Designing a minibinder against molybdopterin synthase catalytic subunit

The target was the catalytic subunit of molybdopterin synthase from Actinomycetes, an enzyme of molybdenum cofactor biosynthesis. Its site combined an exposed β-strand edge with neighbouring helices.

Target sequence: MATDQNPATIVHAAVSSVPIDADTAWTAVETDTTGAVVTFGGVVRNHDGGRDVTRLTYTAHPTANATMRELAEQVASRHPGTRLWVAHRIGELAIGDSALIAAAASSHRGEAFDACRDLVETVKHGIPVWKEQFFADGDTEWVGSA

Starting binder, 77 residues: DEELREFLKEIALEAVREFAGYEEFSDDDVEVSIEGLYQNDESVFASVVIRNEDGNEVRIQIFIANGIIYVRLEEPI

Predicted complex (target, then binder):
Amino acid sequence: MATDQNPATIVHAAVSSVPIDADTAWTAVETDTTGAVVTFGGVVRNHDGGRDVTRLTYTAHPTANATMRELAEQVASRHPGTRLWVAHRIGELAIGDSALIAAAASSHRGEAFDACRDLVETVKHGIPVWKEQFFADGDTEWVGSA
Amino acid sequence: DEELREFLKEIALEAVREFAGYEEFSDDDVEVSIEGLYQNDESVFASVVIRNEDGNEVRIQIFIANGIIYVRLEEPI
């Protein structure tokens, strides 16, 4: 076990019932040693193929907020020297809202890309949330995260 | 200036290549264009669009200021 370490900093890791925003993540992760910040966002879009969406909702298991923290800690353990910010939105979302925002800051952009990619993949596969889309014709589609 | 444009395009392609959901943009017949470029003494902002053969697009926002490179990707859900 290492006695010296330069661990990642988890600046934020949460599930949010209020809108989340990438500019907040950018500002929160940078420091005076930062050389790059990479952000990724999953954004609610309008319809495809002429079908209008009337509602989009994310629901979450009661443990989702604690799980988000645990997932961020796993990513942090793999990316020393980075600063991480992640949030998943829940509840009803409007067109243009972000469902997921992940950000990573590092002294070099390769490290920031690696950490941000790992954060996005880890959260997508591990967070217990799922999406329901409601269409104007009354149909619904269920999309779960793994 | 031409070096800057190439640098911005390289960063945008790097970003797309790193995120698995963009595999169809990372390979071969993509067009990379800078749709917006603003530069002053302190900063650079660029909107870079990558378009594949099928006409699908992804947009990458790049901001450089104070020696820091900021890259923003978004995907629809």
């Amino acid at each position: 076990m290492a006695t010296d370490q330069n661990p990642a900093t988890i600046v934020h890791a949460a599930v949010s019932s209020v809108p989340i925003d990438a500019d907040t993540a950018w500002t929160a992760v940078e420091t005076d040693t930062t050389g790059a910040v990479v952000t990724f966002g999953g954004v609610v879009r309008n319809h495809d193929g002429g079908r209008d969406v009337t509602r989009l909702t994310y629901t979450a298991h009661p443990t989702a907020n604690a799980t988000m923290r645990e997932l961020a800690e796993q990513v942090a353990s793999r990316h020393p020297g980075t600063r991480l910010w992640v949030a998943h939105r829940i509840g009803e979302l409007a067109i243009g809202d972000s469902a997921l925002i992940a950000a990573a800051a590092s002294s070099h952009r390769g490290e920031a890309f690696d950490a941000c990619r790992d954060l996005v993949e880890t959260v997508k596969h591990g967070i217990p949330v799922w999406k329901e889309q409601f269409f104007a014709d009354g149909d619904t589609e269920w999309v779960g995260s793994a | 200036d031409e070096e800057l444009r190439e640098f911005l395009k390289e960063i945008a392609l790097e970003a797309v290549r790193e995120f698995a959901g963009y595999e169809e943009f990372s390979d071969d017949d993509v067009e990379v264009s800078i749709e917006g470029l603003y530069q002053n003494d302190e900063s650079v902002f660029a909107s870079v669009v990558i378009r594949n053969e099928d006409g699908n697009e992804v947009r990458i926002q790049i901001f450089i200021a104070n020696g820091i490179i900021y890259v923003r990707l978004e995907e629809p859900i």

The binder's fourth strand paired with target residues Gly35 to Val43, while its first helix lay against target Arg109, Phe113 and Arg117. All structures and all shifts in binding described here came from computation, not experiment. Each round altered the working design, meaning the best binder up to that point.

1. Glu18→Ala improved the modelled interface. The binder's glutamate had rested against target Phe113, close to the like charge of target Asp114. Alanine kept the ring contact and a backbone hydrogen bond to target Arg117, so the gain probably came from relieving repulsion. The change entered the working design.

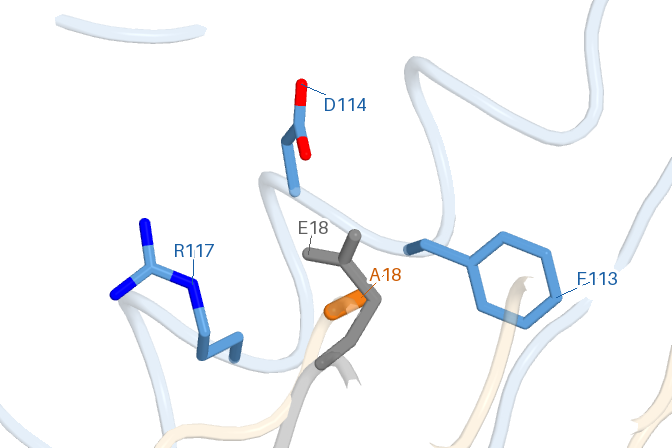
Glu18→Ala beside target Phe113, Asp114 and Arg117, with the old side chain gray, the new one orange and target residues blue. Throughout, dashed lines are the polar contacts of just the one model drawn; the discussion ignores those that don't recur across predictions.

2. Ile77→Val was predicted to be tolerated, with no gain, and was not kept. At the binder's C-terminus, valine still touched target Gly42, Val44 and Ala99. It lost packing against target Val43 and Tyr58 but added a backbone hydrogen bond to target Lys131, perhaps an even trade.

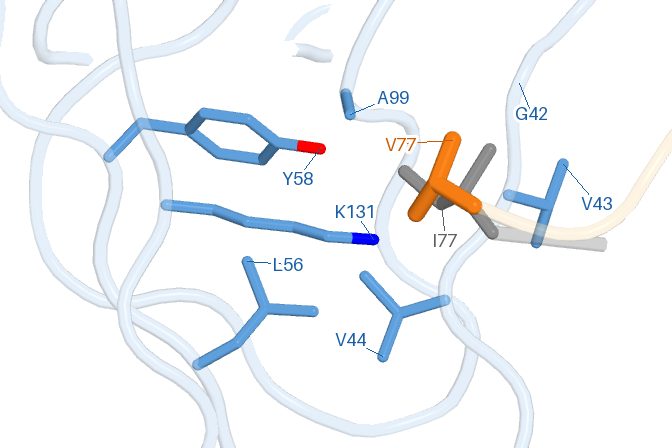
Ile77→Val among target Gly42, Val43, Val44, Tyr58, Ala99 and Lys131.

3. Leu73→Lys, Glu75→Gln and Pro76→Gly together were inferior by the score. Strand pairing survived, and the lysine reached target Phe40. However, glutamine lost the salt bridge to target Lys124, and glycine gave up most of the proline's contact with target Arg45. Either loss, or a more flexible strand end, could have contributed.

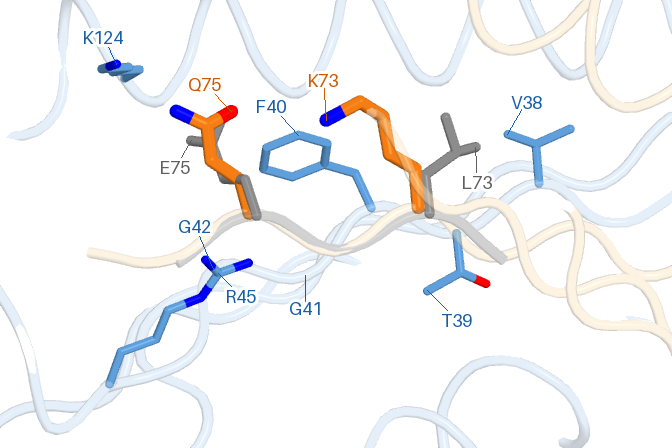
Glu75→Gln and Leu73→Lys near target Thr39, Phe40, Gly41 and Lys124.

4. With Ala18→Ile, Ile69→Ser and Glu75→Asp, the modelled interface deteriorated. Isoleucine added contact with target Arg117, and serine kept the backbone bonds to target Gly35 and Val37, although it favors strands less than isoleucine does. Aspartate retained the charge but seemed too short to reach target Lys124. A new salt bridge from binder Glu74 to target Arg45 did not rescue the combination.

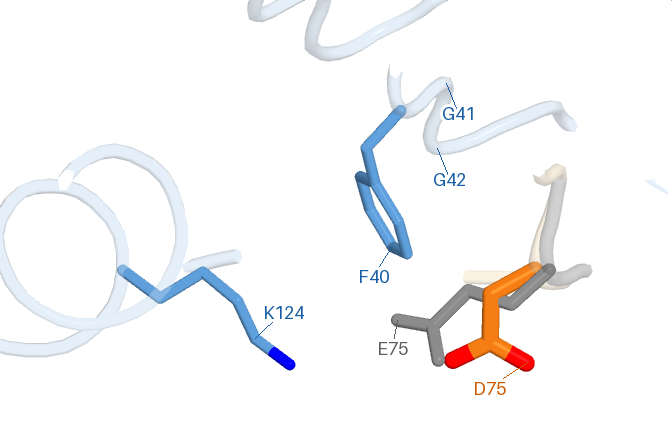
Glu75→Asp beside target Phe40, Gly41 and Lys124.

5. Phe19→Val, Ala20→Leu and Ile77→Val were predicted to be advantageous, and all three were carried forward. Phenylalanine had touched target Val38, Phe40, Cys116 and Arg117. The smaller valine met target Phe113 instead, while Leu20 took over Phe40 and binder Val71 gained contact with target Val38. Since Ile77→Val alone had been neutral, the helix pair probably supplied the benefit through a better hydrophobic fit.

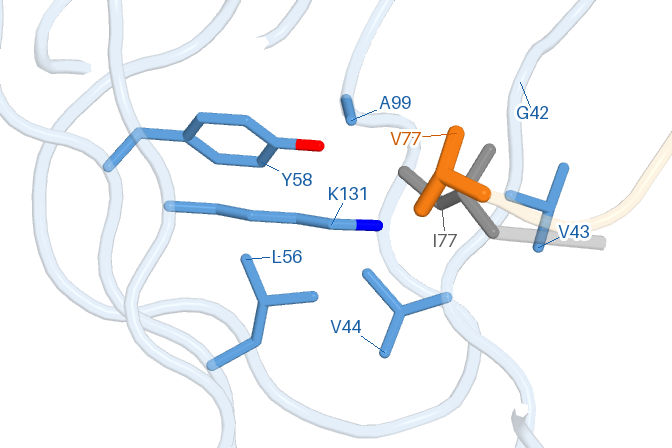
Ile77→Val against target Gly42, Val43, Val44, Ala99 and Lys131.

6. Gln39→Val came out level by the score and was left behind. Neither side chain at this position in the binder's first strand made lasting contact with the target.

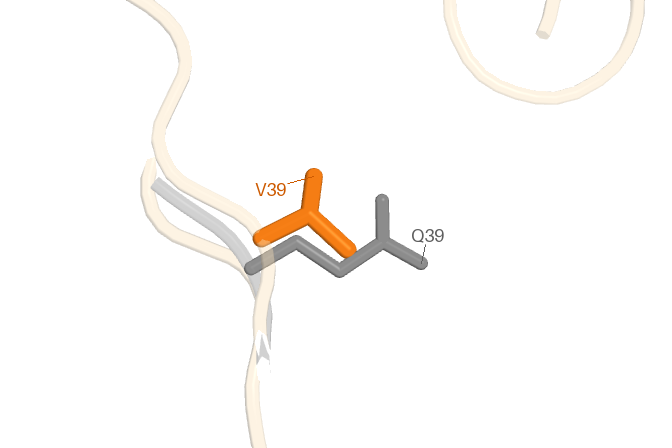
Gln39→Val, with no target residue near enough to draw.

7. Ala15→Gly, Ile68→Thr and Ile69→Thr were predicted to be damaging as a set. Glycine nearly lost touch with target Phe113, and binder Val71 no longer met target Val38. Thr68 exchanged packing against target Glu30 and Thr34 for a hydrogen bond to the Thr34 backbone and contact with Gly35. Thr69 preserved the strand pairing.

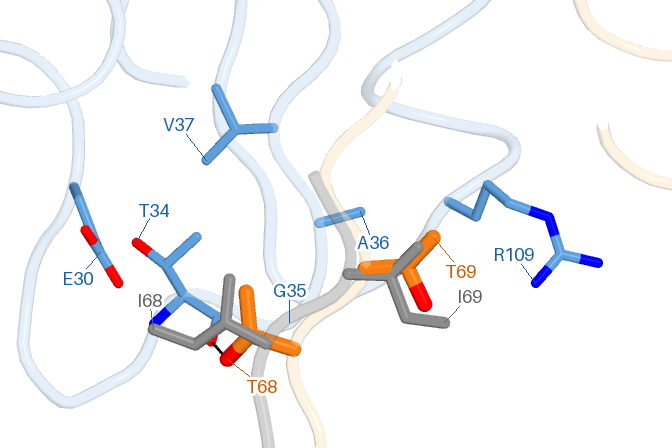
Ile68→Thr and Ile69→Thr along target Glu30, Thr34, Gly35 and Val37.

8. Combining Ala15→Gly, Arg17→Lys and Asp54→Ala gave a design inferior by the score. Lys17 made a backbone hydrogen bond to target Arg117, and binder position 54 stayed clear of the target. As in round 7, contact with target Phe113 faded at position 15 and binder Val71 left target Val38. That made glycine, which lacks a methyl group and tends to destabilize helices, the likeliest cause, though it was never tried alone.

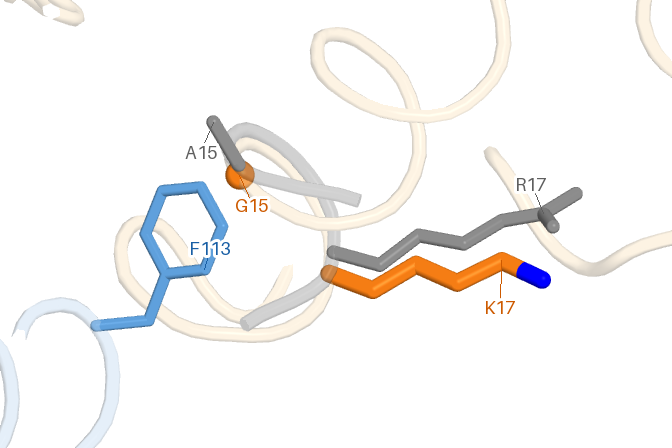
Ala15→Gly and Arg17→Lys, shown with target Phe113.

9. Ile68→Thr by itself left the modelled interface about as good as before and was not adopted. Threonine again bonded to the backbone of target Thr34 and touched Gly35, apparently making up for the lost packing. This pointed to the other changes as the source of the decline in round 7.

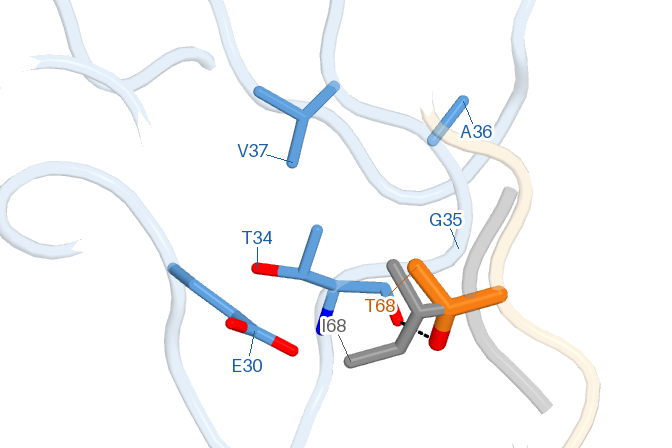
Ile68→Thr next to target Glu30, Thr34 and Gly35.

10. Leu73→Gln was predicted to be severely damaging. Leucine had made backbone hydrogen bonds to target Thr39 and Gly41 in the middle of the paired strand, and with glutamine the binder could not be placed reliably. The contacts did not explain this. Nor did polarity alone, because lysine here had preserved the pairing in round 3.

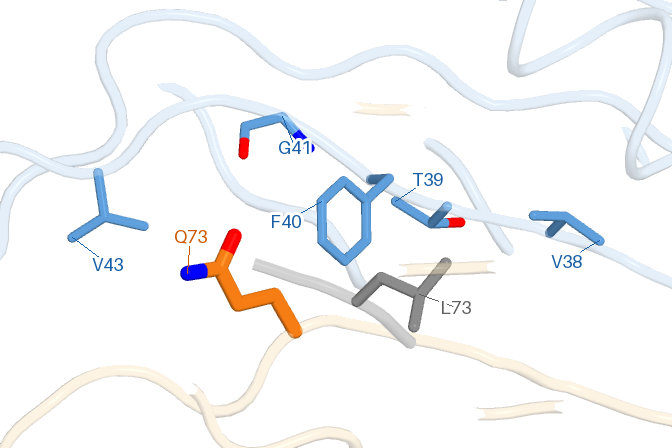
Leu73→Gln near target Val38, Thr39, Phe40 and Gly41.

11. Asp1→Ser made no appreciable difference to the score and was dropped. The binder's N-terminus had no persistent target contact with either residue.

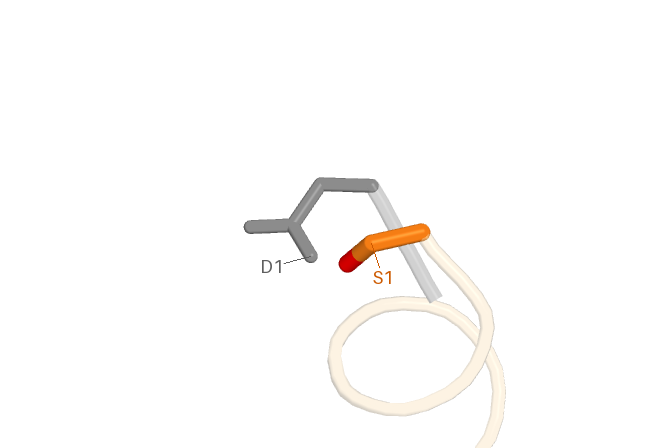
Asp1→Ser, too far from the target for any of its residues to appear.

12. Val77→Trp was predicted to be tolerated but no better, so valine stayed. The large ring reached target Phe40, Leu100, Val120 and Lys124, and the residue gained hydrogen bonds to target His88 and Tyr58. Meanwhile, packing against target Val43 and Val44 disappeared, as did the salt bridge from binder Glu75 to Lys124. The gains and losses may have cancelled.

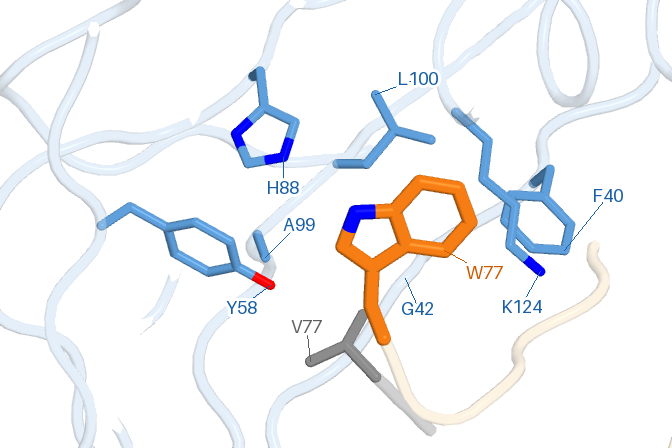
Val77→Trp among target Phe40, Tyr58, His88, Leu100 and Lys124.

13. The modelled interface deteriorated with Val19→Tyr. The ring contacted target Phe40 where valine had met target Phe113. Binder Leu20 lost Phe40 and binder Val71 lost target Val38, although a few contacts formed elsewhere. Together with round 5, this suggested that an aromatic residue here crowded out its neighbours.

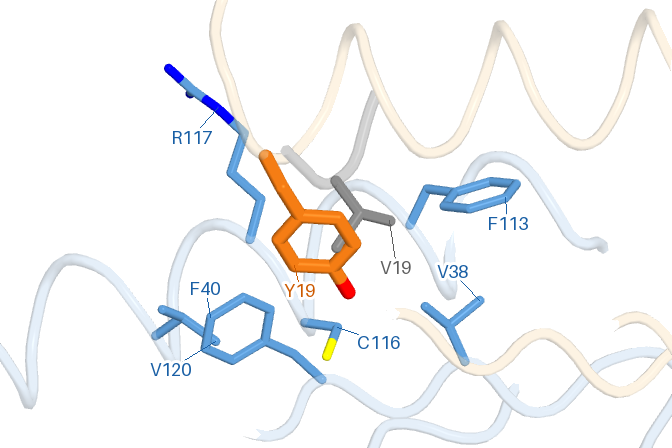
Val19→Tyr near target Val38, Phe40, Phe113 and Arg117.

14. Arg72→Asn, Leu73→Lys and Glu74→Thr were far inferior by the score. Arginine had been resting against target Ala22, whereas asparagine only grazed target Trp26 and Thr39. Lys73 kept its backbone bonds and touched target Phe40, Thr74 met target Gly41 and Val43, and binder Val71 lost target Val38. These modest shifts did not account for so large a drop.

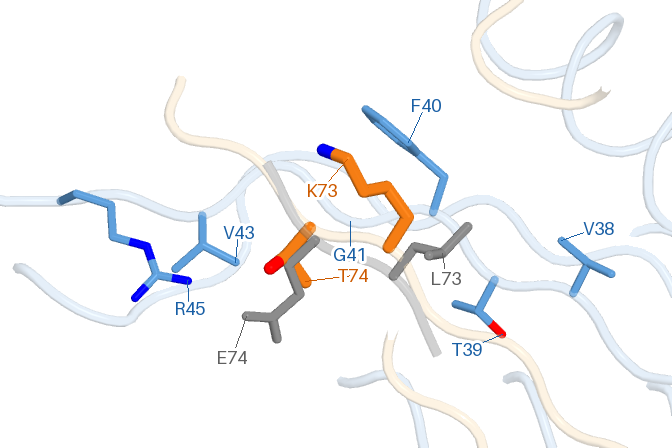
Leu73→Lys and Glu74→Thr along target Thr39, Phe40, Gly41 and Val43.

15. Ile68→Met, Arg72→Asp and Glu75→Leu together made the modelled interface deteriorate. Methionine matched the isoleucine's contacts, while aspartate traded target Ala22 for a hydrogen bond to target Thr39. Leucine still touched target Phe40 but could not form the salt bridge to target Lys124, and binder Val71 again lost target Val38. No single cause could be separated out.

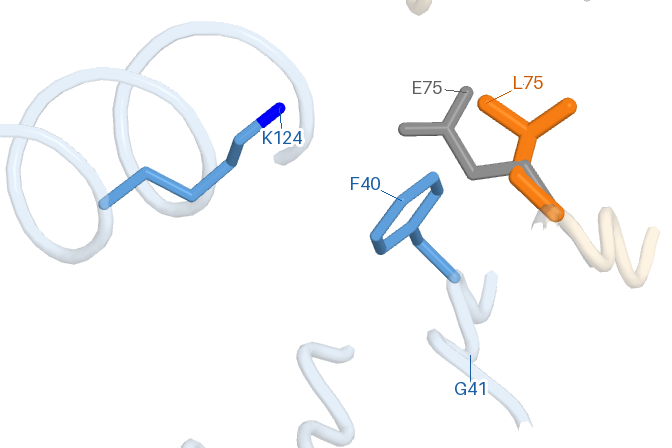
Glu75→Leu beside target Phe40, Gly41 and Lys124.

16. Ala15→Phe, Gly21→Tyr and Tyr70→Leu were predicted to be highly damaging. No dependable binding arrangement emerged, so only the old contacts offered clues. Phenylalanine may have been too bulky where alanine met target Phe113, and tyrosine may have strained the loop at binder Gly21. Leucine removed a ring that had lain against target Trp26 and Val37 and hydrogen-bonded to target Glu30.

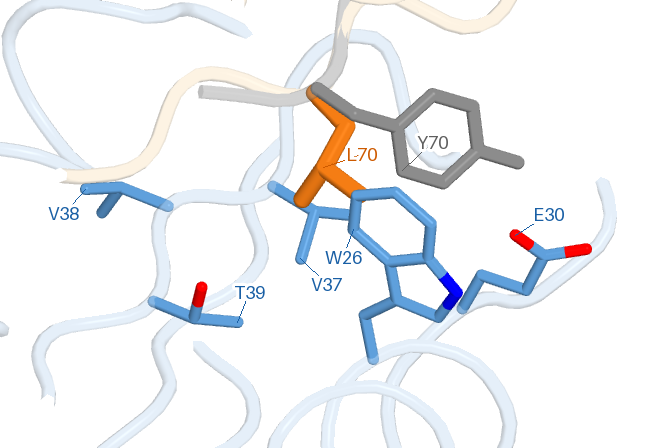
Tyr70→Leu laid onto the working design's pose, near target Trp26, Glu30 and Val37.

17. With Ile11→Ala, Ala15→Met and Tyr70→Phe, the modelled interface deteriorated sharply. Ala11 lost target Arg109, and although Met15 still touched target Phe113, binder Glu14 lost both that ring and its salt bridge to Arg109. Phe70 kept the packing but lacked the hydroxyl that had bonded to target Glu30. Binder Arg59 also approached the like charge of target Arg45. Several anchors seemed to have weakened at once.

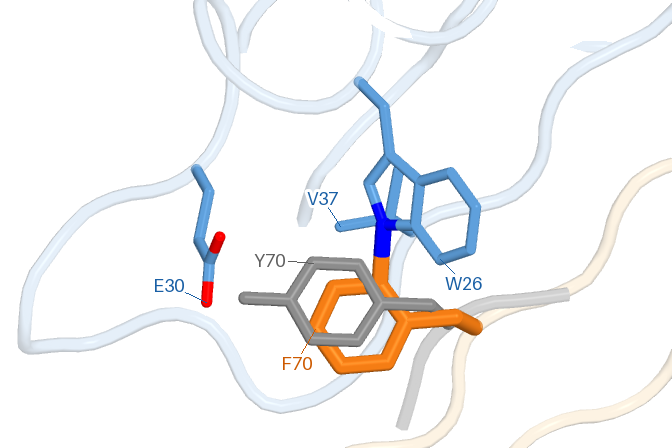
Tyr70→Phe against target Trp26, Glu30 and Val37.

18. Leu20→Met was predicted to be tolerated, without benefit, and leucine stayed. Methionine covered target Phe40 as leucine had, suggesting that either medium-sized hydrophobic side chain suited the spot.

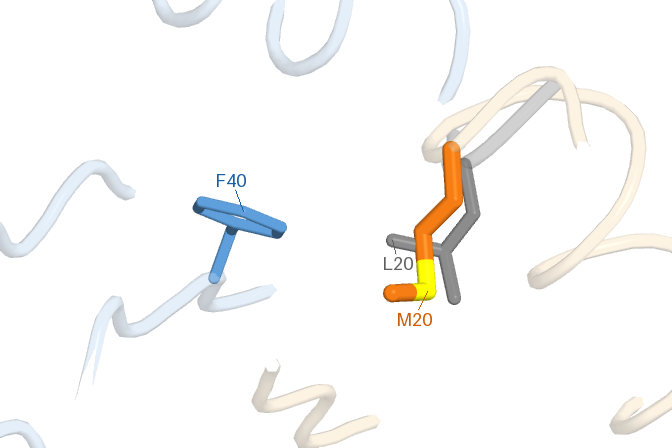
Leu20→Met beside target Phe40.

The best design overall was the one from round 5, carrying Glu18→Ala, Phe19→Val, Ala20→Leu and Ile77→Val. It was superior to the start by the score, and its interface was predicted with confidence.

Final sequence: DEELREFLKEIALEAVRAVLGYEEFSDDDVEVSIEGLYQNDESVFASVVIRNEDGNEVRIQIFIANGIIYVRLEEPV

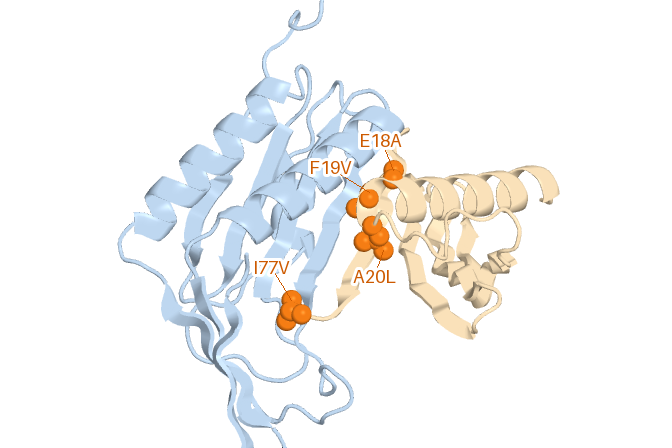
The final complex, with the target pale blue, the binder pale orange and side chains that differ from the start as orange spheres.

Against this target, the predictions favored a binder strand whose residues 69, 71, 73 and 75 paired with the target's exposed edge. Leu73 was worth keeping, and glutamine there was the most damaging single change. Tyr70 against target Trp26 and Glu30, Arg72 near target Ala22, and Glu75 reaching target Lys124 also looked best left alone, although each was only replaced in combinations. Binder position 68 accepted threonine, and position 77 took hydrophobic residues from valine to tryptophan.

On the binder helix, the predictions favored small nonpolar side chains around target Phe113 (Ala15, Ala18 and Val19), leucine or methionine at 20 for target Phe40, and Ile11 and Glu14 facing target Arg109. They argued against an acid at 18 near target Asp114, an aromatic ring at 19 and, less directly, either glycine or a bulky residue at 15.